# Designing an antibody Fv against an AIG2-like protein

The target, an AIG2-like family protein from Pirellulaceae: MSTFDHFAYGSNLSTSRLRARCPSARPLGVGYVVGRQLRFHKQGVDGTGKADAFYTGEHTDILWGVIYRSALEEKPILDACESLGDGYQHATVEVRLADRVVSTFLYQAMPHRIDAALQPADWYHQHVIDGAREHALPSDYQQMIHRWGKAIYTS

The starting Fv, with heavy and light chains each numbered sequentially: VH: QVQLLESGGKLVKPGGSLRLSCAASGFTFSNYPMIWIRQAPGKGLEWISYISDNGVDIIYADSLMGRFTISRDNAKNSLYLQMNSLRTEDTAVYYCARRFVVTAFDDDDDDYFSHWGQGTLVTVSS VL: DIVMTQSPLSLPVTPGEPASISCRSSQSLIGPLGESDLEWYLQKPGQSPQLLIYLGDKRASGVPDRFSGSGSGTDFTLKISRVEAEDAGVYYCMQSYKYPYTFGGGTKVEIK

Computed backbone of the complex, before any changes:
């Protein structure tokens, strides 16, 4: 019985949505990655924006998410849903948790699929909102997700 | 087991260039971010560069930006450091390293592995 | 850049006695989950560095329990409860809070 772990930060934060692709998926913990920002600028097949773990290298930029463990046999299904090699690529990240640092991968947008003018579809955006609430991500982070596209200077 | 072997260190004149290599074995190299760290003779350790597993995300120490270029070839299990416009203060042993991670959520087994190569000496002197 | 300051610079120790090494950072290393992004390394003579402690107080795999880390925020301590001959070398703290990661200047532990 082999498994794989991955860091979900977008619509796959929603356990029920992830289980549509990876029925065995279970959350292992909430954590964060330094130097990346959540952005909805990855071009989807439908022309709308999908989530990206956009690398900035800035220490004040934090990407929150959940490490999920799934049966290894389910990974090809998830890779296909993410259009691995065309839509997304793997990137290995250090995920920081309260009591450990874990190496896992996330799906990072392919550079040629990034378009800053994109907006997420409402149904997709709702999955990200629901997943963030499900796992109790920080409240200010959840507010940022709700207000996608608003100026970053709001208080 | 995991092995990292640096090569390419030698005596170079100020203003010169040098390319360091790091050969990796015993693990799936393409799954790990890599770093370069250096240690000047009789001095402490200095982190200098990072490259993500897929090669897309790269960070340099501020003082070295523009003179050094990190790269990797995952098909050859190799990490590189291209060093240009070398100065006497770049004299150091250069280590490649795989940054450690804890992989287990199970029991008390915290499997933090820190793997550094043995280093290669770069001497910059007229 | 975050400045890491270690003391003492040199620490001669009799085998079987305790040792204590201090590390101070120029800013807090506490992350958003309350963790301390601080590591300790040992470089034995003629060898490359090896990880001893991560997250301020967690021992890396294979590290003897005579090594312990403590502290939070800006002040950190590595303790060796009973020093052995194989513990000789230079000890470094490193912050992994933000890029660029930076090391302390090192503490040389010598066995008398």
């Amino acid at each position: 019985m082999s498994t794989f772990d991955h860091f979900a930060y977008g619509s796959n934060l929603s356990t029920s949505r992830l289980r549509a692709r990876c029925p065995s998926a279970r959350p292992l913990g909430v954590g964060y990655v330094v130097g990346r920002q959540l952005r909805f600028h990855k071009q989807g097949v439908d022309g709308t924006g999908k989530a990206d773990a956009f690398y900035t290298g800035e220490h004040t930029d934090i990407l929150w998410g959940v490490i999920y463990r799934s049966a290894l046999e389910e990974k090809p299904i998830l890779d296909a849903c993410e259009s691995l090699g065309d839509g997304y690529q793997h990137a290995t990240v250090e995920v920081r948790l309260a009591d450990r640092v874990v190496s896992t991968f996330l799906y990072q947008a392919m550079p040629h699929r990034i378009d800053a003018a994109l907006q997420p579809a409402d149904w997709y955006h709702q999955h990200v909102i629901d997943g963030a609430r499900e796992h109790a991500l920080p409240s200010d982070y959840q507010q940022m997700i709700h207000r996608w596209g608003k100026a970053i200077y709001t208080s | 087991q995991v092995q990292l072997l640096e090569s390419g260190g030698k005596l170079v004149k100020p203003g010169g260039s040098l390319r360091l290599s790091c050969a990796a074995s015993g693990f799936t190299f393409s799954n790990y971010p890599m770093i370069w760290i250096r240690q000047a003779p009789g001095k402490g350790l200095e982190w200098i560069s990072y490259i993500s597993d897929n090669g897309v995300d790269i960070i340099y120490a501020d003082s070295l930006m523009g003179r050094f270029t990190i790269s990797r070839d995952n098909a050859k299990n190799s990490l590189y450091l291209q060093m240009n416009s070398l100065r006497t203060e770049d004299t150091a042993v250069y280590y490649c390293a795989r940054r450690f991670v804890v992989t287990a959520f199970d029991d008390d087994d915290d499997d933090y592995f820190s793997h550094w190569g043995q280093g290669t000496l770069v001497t910059v002197s007229s | 850049d975050i400045v890491m300051t270690q003391s003492p610079l040199s620490l001669p120790v009799t085998p079987g006695e305790p040792a204590s090494i201090s590390c101070r950072s120029s800013q807090s290393l506490i992350g958003p989950l309350g963790e301390s992004d601080l590591e300790w390394y040992l470089q034995k003579p003629g060898q490359s560095p090896q990880l001893l402690i991560y997250l301020g107080d967690k021992r890396a795999s294979g590290v003897p329990d005579r090594f312990s880390g403590s502290g939070s925020g800006t002040d950190f301590t590595l303790k060796i409860s009973r020093v052995e001959a194989e513990d000789a070398g230079v000890y470094y703290c490193m912050q992994s809070y933000k890029y660029p990661y930076t090391f302390g200047g090192g503490t040389k532990v010598e066995i008398k």

All structures and binding outcomes here are computer predictions, and none comes from a laboratory measurement.

## CDR-H2 and the loops around it

Q: What happens with heavy N to S at position 31, D to V at 53 and N to Q at 54, plus light L to Y at 33?

A: This candidate is predicted to impair binding severely. In the starting design, our first incumbent, heavy N31 and D53 hydrogen-bond to target T92, and heavy N54 to target H90 and Q108. Light L33, in CDR-L1, nestles among target Y32, W64, L97 and A98. Valine cannot make aspartate's side-chain hydrogen bonds, and tyrosine may crowd the leucine's site. The candidate has no reliable modelled placement, however, and no single mutation can be blamed.

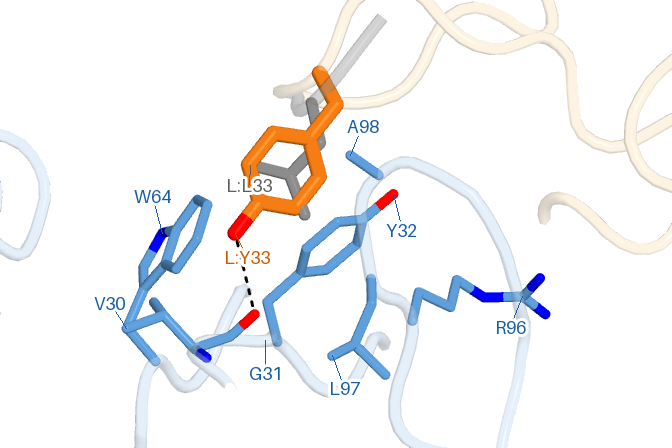
Light L to Y at position 33 near target Y32, W64, L97 and A98, with the old side chain gray, the new one orange and the target blue. Each close-up shows one of several predicted models, with close polar atoms joined by dashes; the description keeps to bonds found in a majority of the models.

Q: How does heavy P to F at position 33, in CDR-H1, compare?

A: It ranks about the same, and the incumbent stays. Both rings rest against target T92, so the larger one finds no new partner. Elsewhere, heavy D57 loses its hydrogen bond to target Q108.

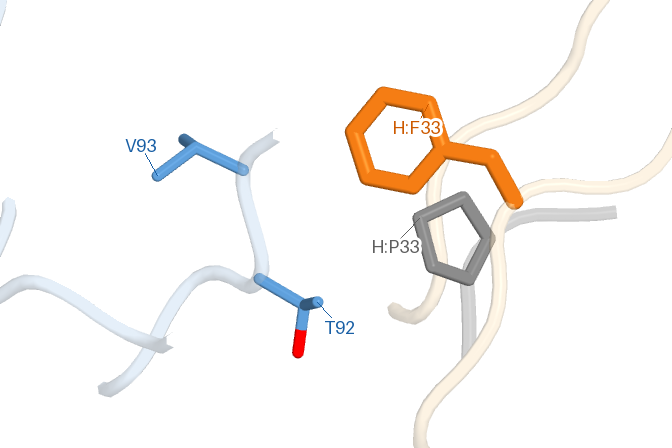
Heavy P to F at position 33, beside target T92 and V93.

Q: What about heavy D to L at position 53, V to Y at 56 and Y to W at 112, with light K to Q at 98?

A: The set ranks far worse and is dropped. In the incumbent, heavy V56 only grazes target Q89 and Q108, heavy Y112 has no lasting partner, and light K98 leans on target H59. Leucine at heavy 53 removes the group that hydrogen-bonds to target T92. That is a plausible cause, but the mutations come together and the new contacts cannot be modelled with confidence.

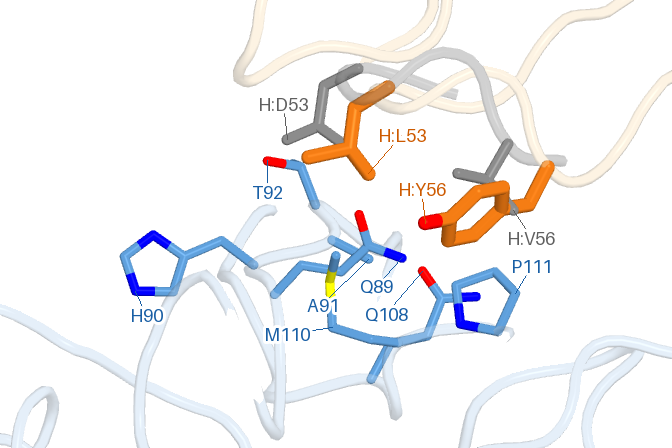
Heavy D to L at position 53 and V to Y at 56, laid onto the incumbent's pose near target Q89, H90, A91, T92 and Q108.

Q: What does heavy D to E at position 53 do on its own?

A: A large loss of binding is predicted, so aspartate stays. In CDR-H2, D53 lies against target A91 and T92 and hydrogen-bonds to both the side chain and backbone of T92. Glutamate keeps the charge and adds just one methylene, yet leaves the complex without a dependable pose. This suggests that the site needs a polar group at the right reach, and that charge alone is insufficient.

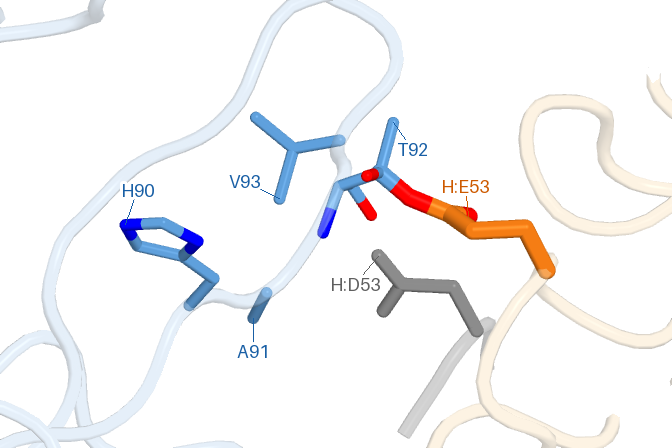
Heavy D to E at position 53, near target H90, A91, T92 and V93.

## CDR-H3 and the charged contacts

Q: How does the design fare with heavy D to F at position 57, V to I at 101 and F to H at 105, plus light E to D at 35?

A: It ranks much worse and is set aside. In the incumbent, heavy D57 forms a salt bridge with target R36, while heavy V101 brushes target E94 and V101 through S103. Heavy F105 sits among target L28, I67, L97, R100 and V102, and light E35 hydrogen-bonds to target Y32. The mutations remove a charge, put a more polar ring in a largely hydrophobic patch and shorten a hydrogen-bonding side chain. Any of these could matter, and the predicted placement is too uncertain to separate them.

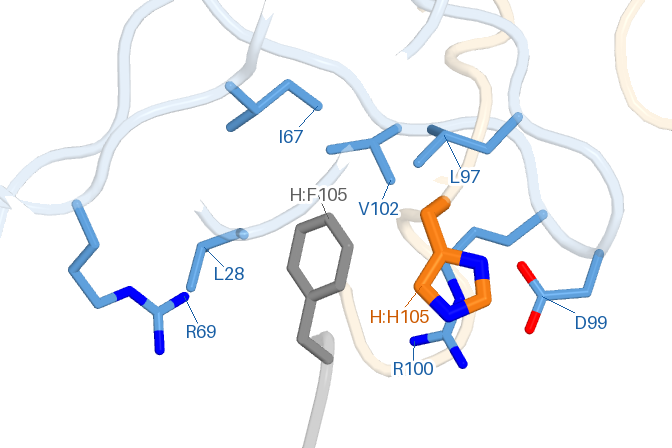
Heavy F to H at position 105, laid onto the incumbent's pose among target L28, I67, L97, R100 and V102.

Q: What comes of heavy P to F at position 33, R to H at 99, V to F at 102 and A to S at 104?

A: This combination is predicted to improve binding and becomes the incumbent. In CDR-H3, heavy R99 had a salt bridge to target E94 but also lay near the positive target R96. Histidine hydrogen-bonds to E94 and probably eases that repulsion. Where heavy V102 made only glancing contact, F102 lies against target R100 and forms backbone hydrogen bonds with target V101 and S103, much as a neighbouring strand would.

Heavy F33 now reaches target V93 and E94 as well as T92. Heavy S104 loses the alanine's backbone hydrogen bond to target R100, but heavy F105 gains one. Heavy N31 and D53 give up some of their hold around target T92. No mutation can take sole credit, and F33 alone made no clear difference earlier.

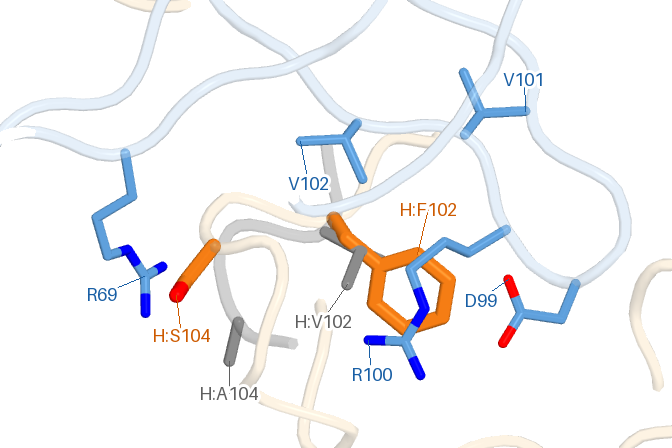
Heavy V to F at position 102 and A to S at 104, near target R69, R100, V101 and V102.

Q: What is the effect of heavy D to E at position 57, in CDR-H2?

A: Glutamate is predicted to be helpful and joins the incumbent. Like aspartate, it forms a salt bridge with target R36 and rests on target Y55, while heavy F33 loses touch with target V93. The longer side chain may reach the arginine more comfortably, though the contacts themselves do not explain the gain. The same substitution thus has opposite predicted effects at heavy 53 and 57.

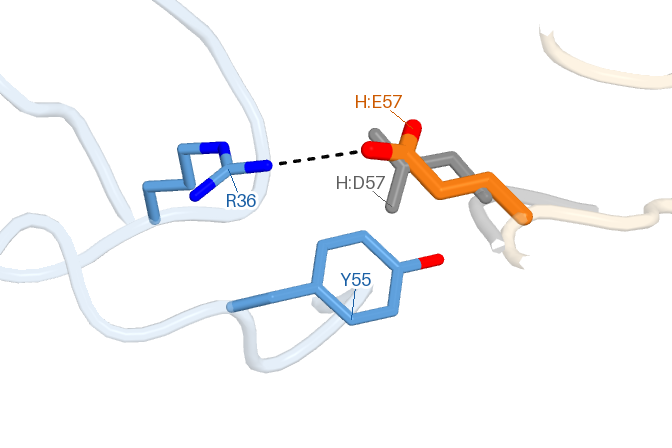
Heavy D to E at position 57, beside target R36 and Y55.

Q: What follows from heavy F to K at position 33, F to I at 102 and D to K at 107, with light K to Y at 58?

A: These mutations are predicted to be very harmful, and none is kept. In the incumbent, heavy F33 covers target T92 and E94, and heavy F102 lies along target R100 through S103. Heavy D107 skirts target R100, and light K58 meets target D99. The candidate loses both phenylalanine rings, puts a positive charge near an arginine and removes one beside an aspartate. With no trustworthy structure, these remain possible causes only.

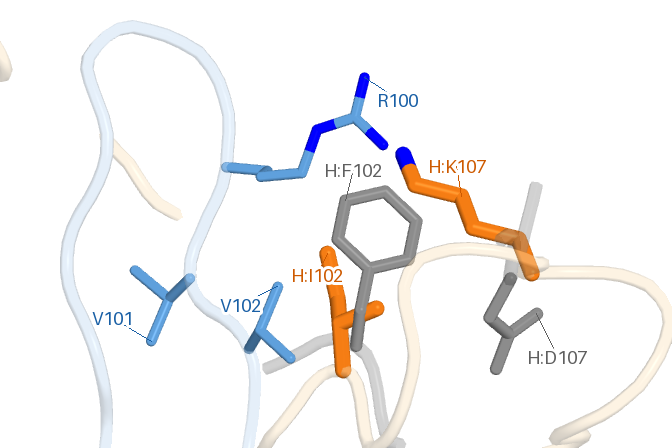
Heavy F to I at position 102 and D to K at 107, near target R100, V101 and V102.

## The light chain and its heavy-chain neighbours

Q: How does light K to L at position 98, in CDR-L3, turn out?

A: It is predicted to be harmless but brings no clear gain, so lysine stays. Either side chain leans on H59 in a target loop, and light Y99 also touches H59 in the candidate. The contact apparently does not depend on lysine's charge.

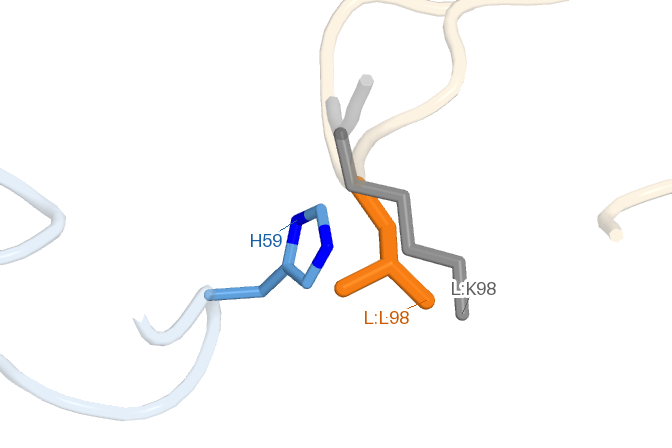
Light K to L at position 98, next to target H59.

Q: And heavy Y to I at position 50, in CDR-H2?

A: Isoleucine ranks worse and is not adopted. The tyrosine only just reaches target E94, and isoleucine makes no persistent contact. So small a change in contacts hardly explains the result. The ring may help support nearby binder loops.

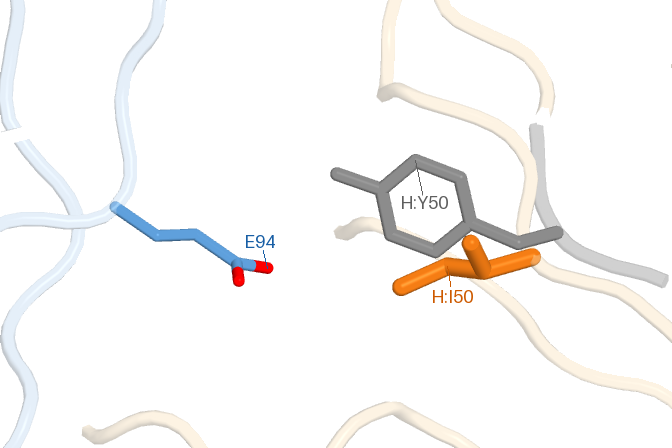
Heavy Y to I at position 50, with target E94.

Q: Where does light S to T at position 96, in CDR-L3, rank?

A: It ranks better, and threonine is carried forward. Both residues hydrogen-bond through their backbone to target R96, so no new contact accounts for the improvement. Threonine's branched side chain might steady the loop that presents this bond.

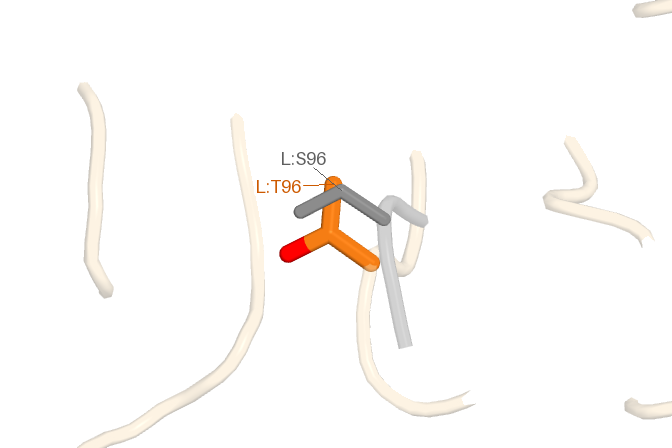
Light S to T at position 96, with no target residue close enough to be drawn.

Q: What does light E to Y at position 35, in CDR-L1, bring?

A: The prediction is that it impairs binding greatly, and the incumbent stands. Glutamate hydrogen-bonds to target Y32 and touches target A98, whereas tyrosine keeps only the A98 contact. Heavy V101 also trades target V102 for E94. The lost hydrogen bond is a likely cause, since a bulky neutral ring is a poor substitute for a flexible carboxylate.

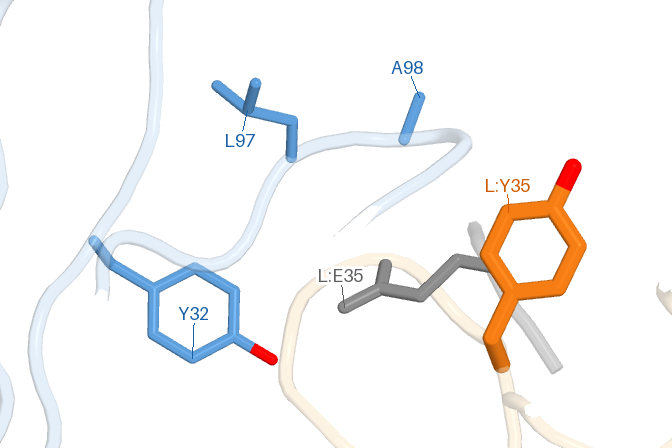
Light E to Y at position 35, near target Y32, L97 and A98.

## CDR-H2 against the target strands

Q: What happens with heavy D to N at position 53?

A: The ranking is essentially unchanged, and aspartate is retained. Asparagine keeps both the hydrogen bond and the close contact with target T92, and heavy V101 picks up target E94. Every candidate with valine, leucine or glutamate at heavy 53 ranked far worse, though only glutamate was tried alone. Size and hydrogen bonding appear to matter more here than charge.

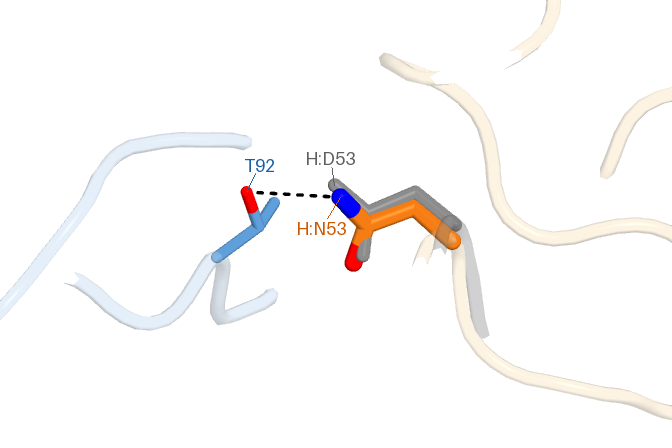
Heavy D to N at position 53, beside target T92.

Q: How does heavy E to V at position 57 compare?

A: Valine is predicted to be harmful, so glutamate stays. It still touches target Y55 but cannot form the salt bridge with target R36. A new backbone hydrogen bond from heavy D107 to target R100 apparently does not compensate, which points to the value of an acid at heavy 57.

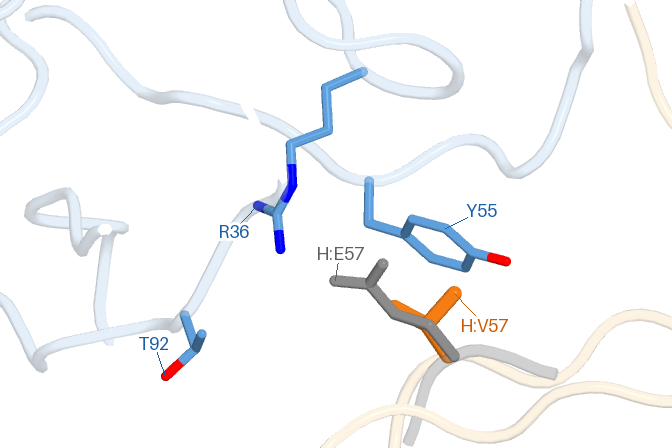
Heavy E to V at position 57, near target R36, Y55 and T92.

## The whole interface

The best design is the incumbent from the light S to T mutation at position 96. It also carries heavy F33, E57, H99, F102 and S104, ranks far better than the start and has a confidently predicted interface.

Its sequence: VH: QVQLLESGGKLVKPGGSLRLSCAASGFTFSNYFMIWIRQAPGKGLEWISYISDNGVEIIYADSLMGRFTISRDNAKNSLYLQMNSLRTEDTAVYYCARHFVFTSFDDDDDDYFSHWGQGTLVTVSS VL: DIVMTQSPLSLPVTPGEPASISCRSSQSLIGPLGESDLEWYLQKPGQSPQLLIYLGDKRASGVPDRFSGSGSGTDFTLKISRVEAEDAGVYYCMQTYKYPYTFGGGTKVEIK

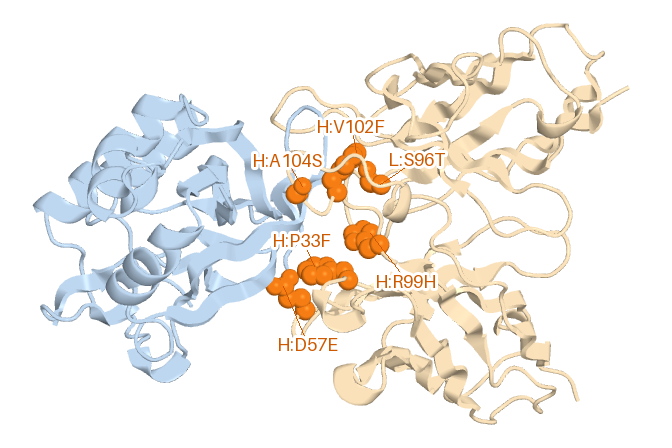
The final complex, with the target pale blue, the binder pale orange and side chains that differ from the start as orange spheres.

On the heavy chain, the predictions favor a short polar residue, D or N, at 53 against target T92, and an acid, preferably E, at 57 against target R36. They favor keeping Y50 and, as a group, F33, H99, F102 and S104, with H99 meeting target E94 and F102 pairing with the target strand at V101 through S103. Heavy F105 covers target L28 and L97, and heavy D106 forms a salt bridge with target R69, though neither was tested alone.

On the light chain, they favor E35 for its hydrogen bond to target Y32, and T96, which joins D37 and Y101 around target R96. Light P32 and L33 supply nonpolar contact with target Y32 and W64, while light 98 accepts K or L.

The predictions argue against lengthening heavy 53, removing the acid at heavy 57, replacing the ring at heavy 50 with isoleucine, or putting tyrosine at light 35.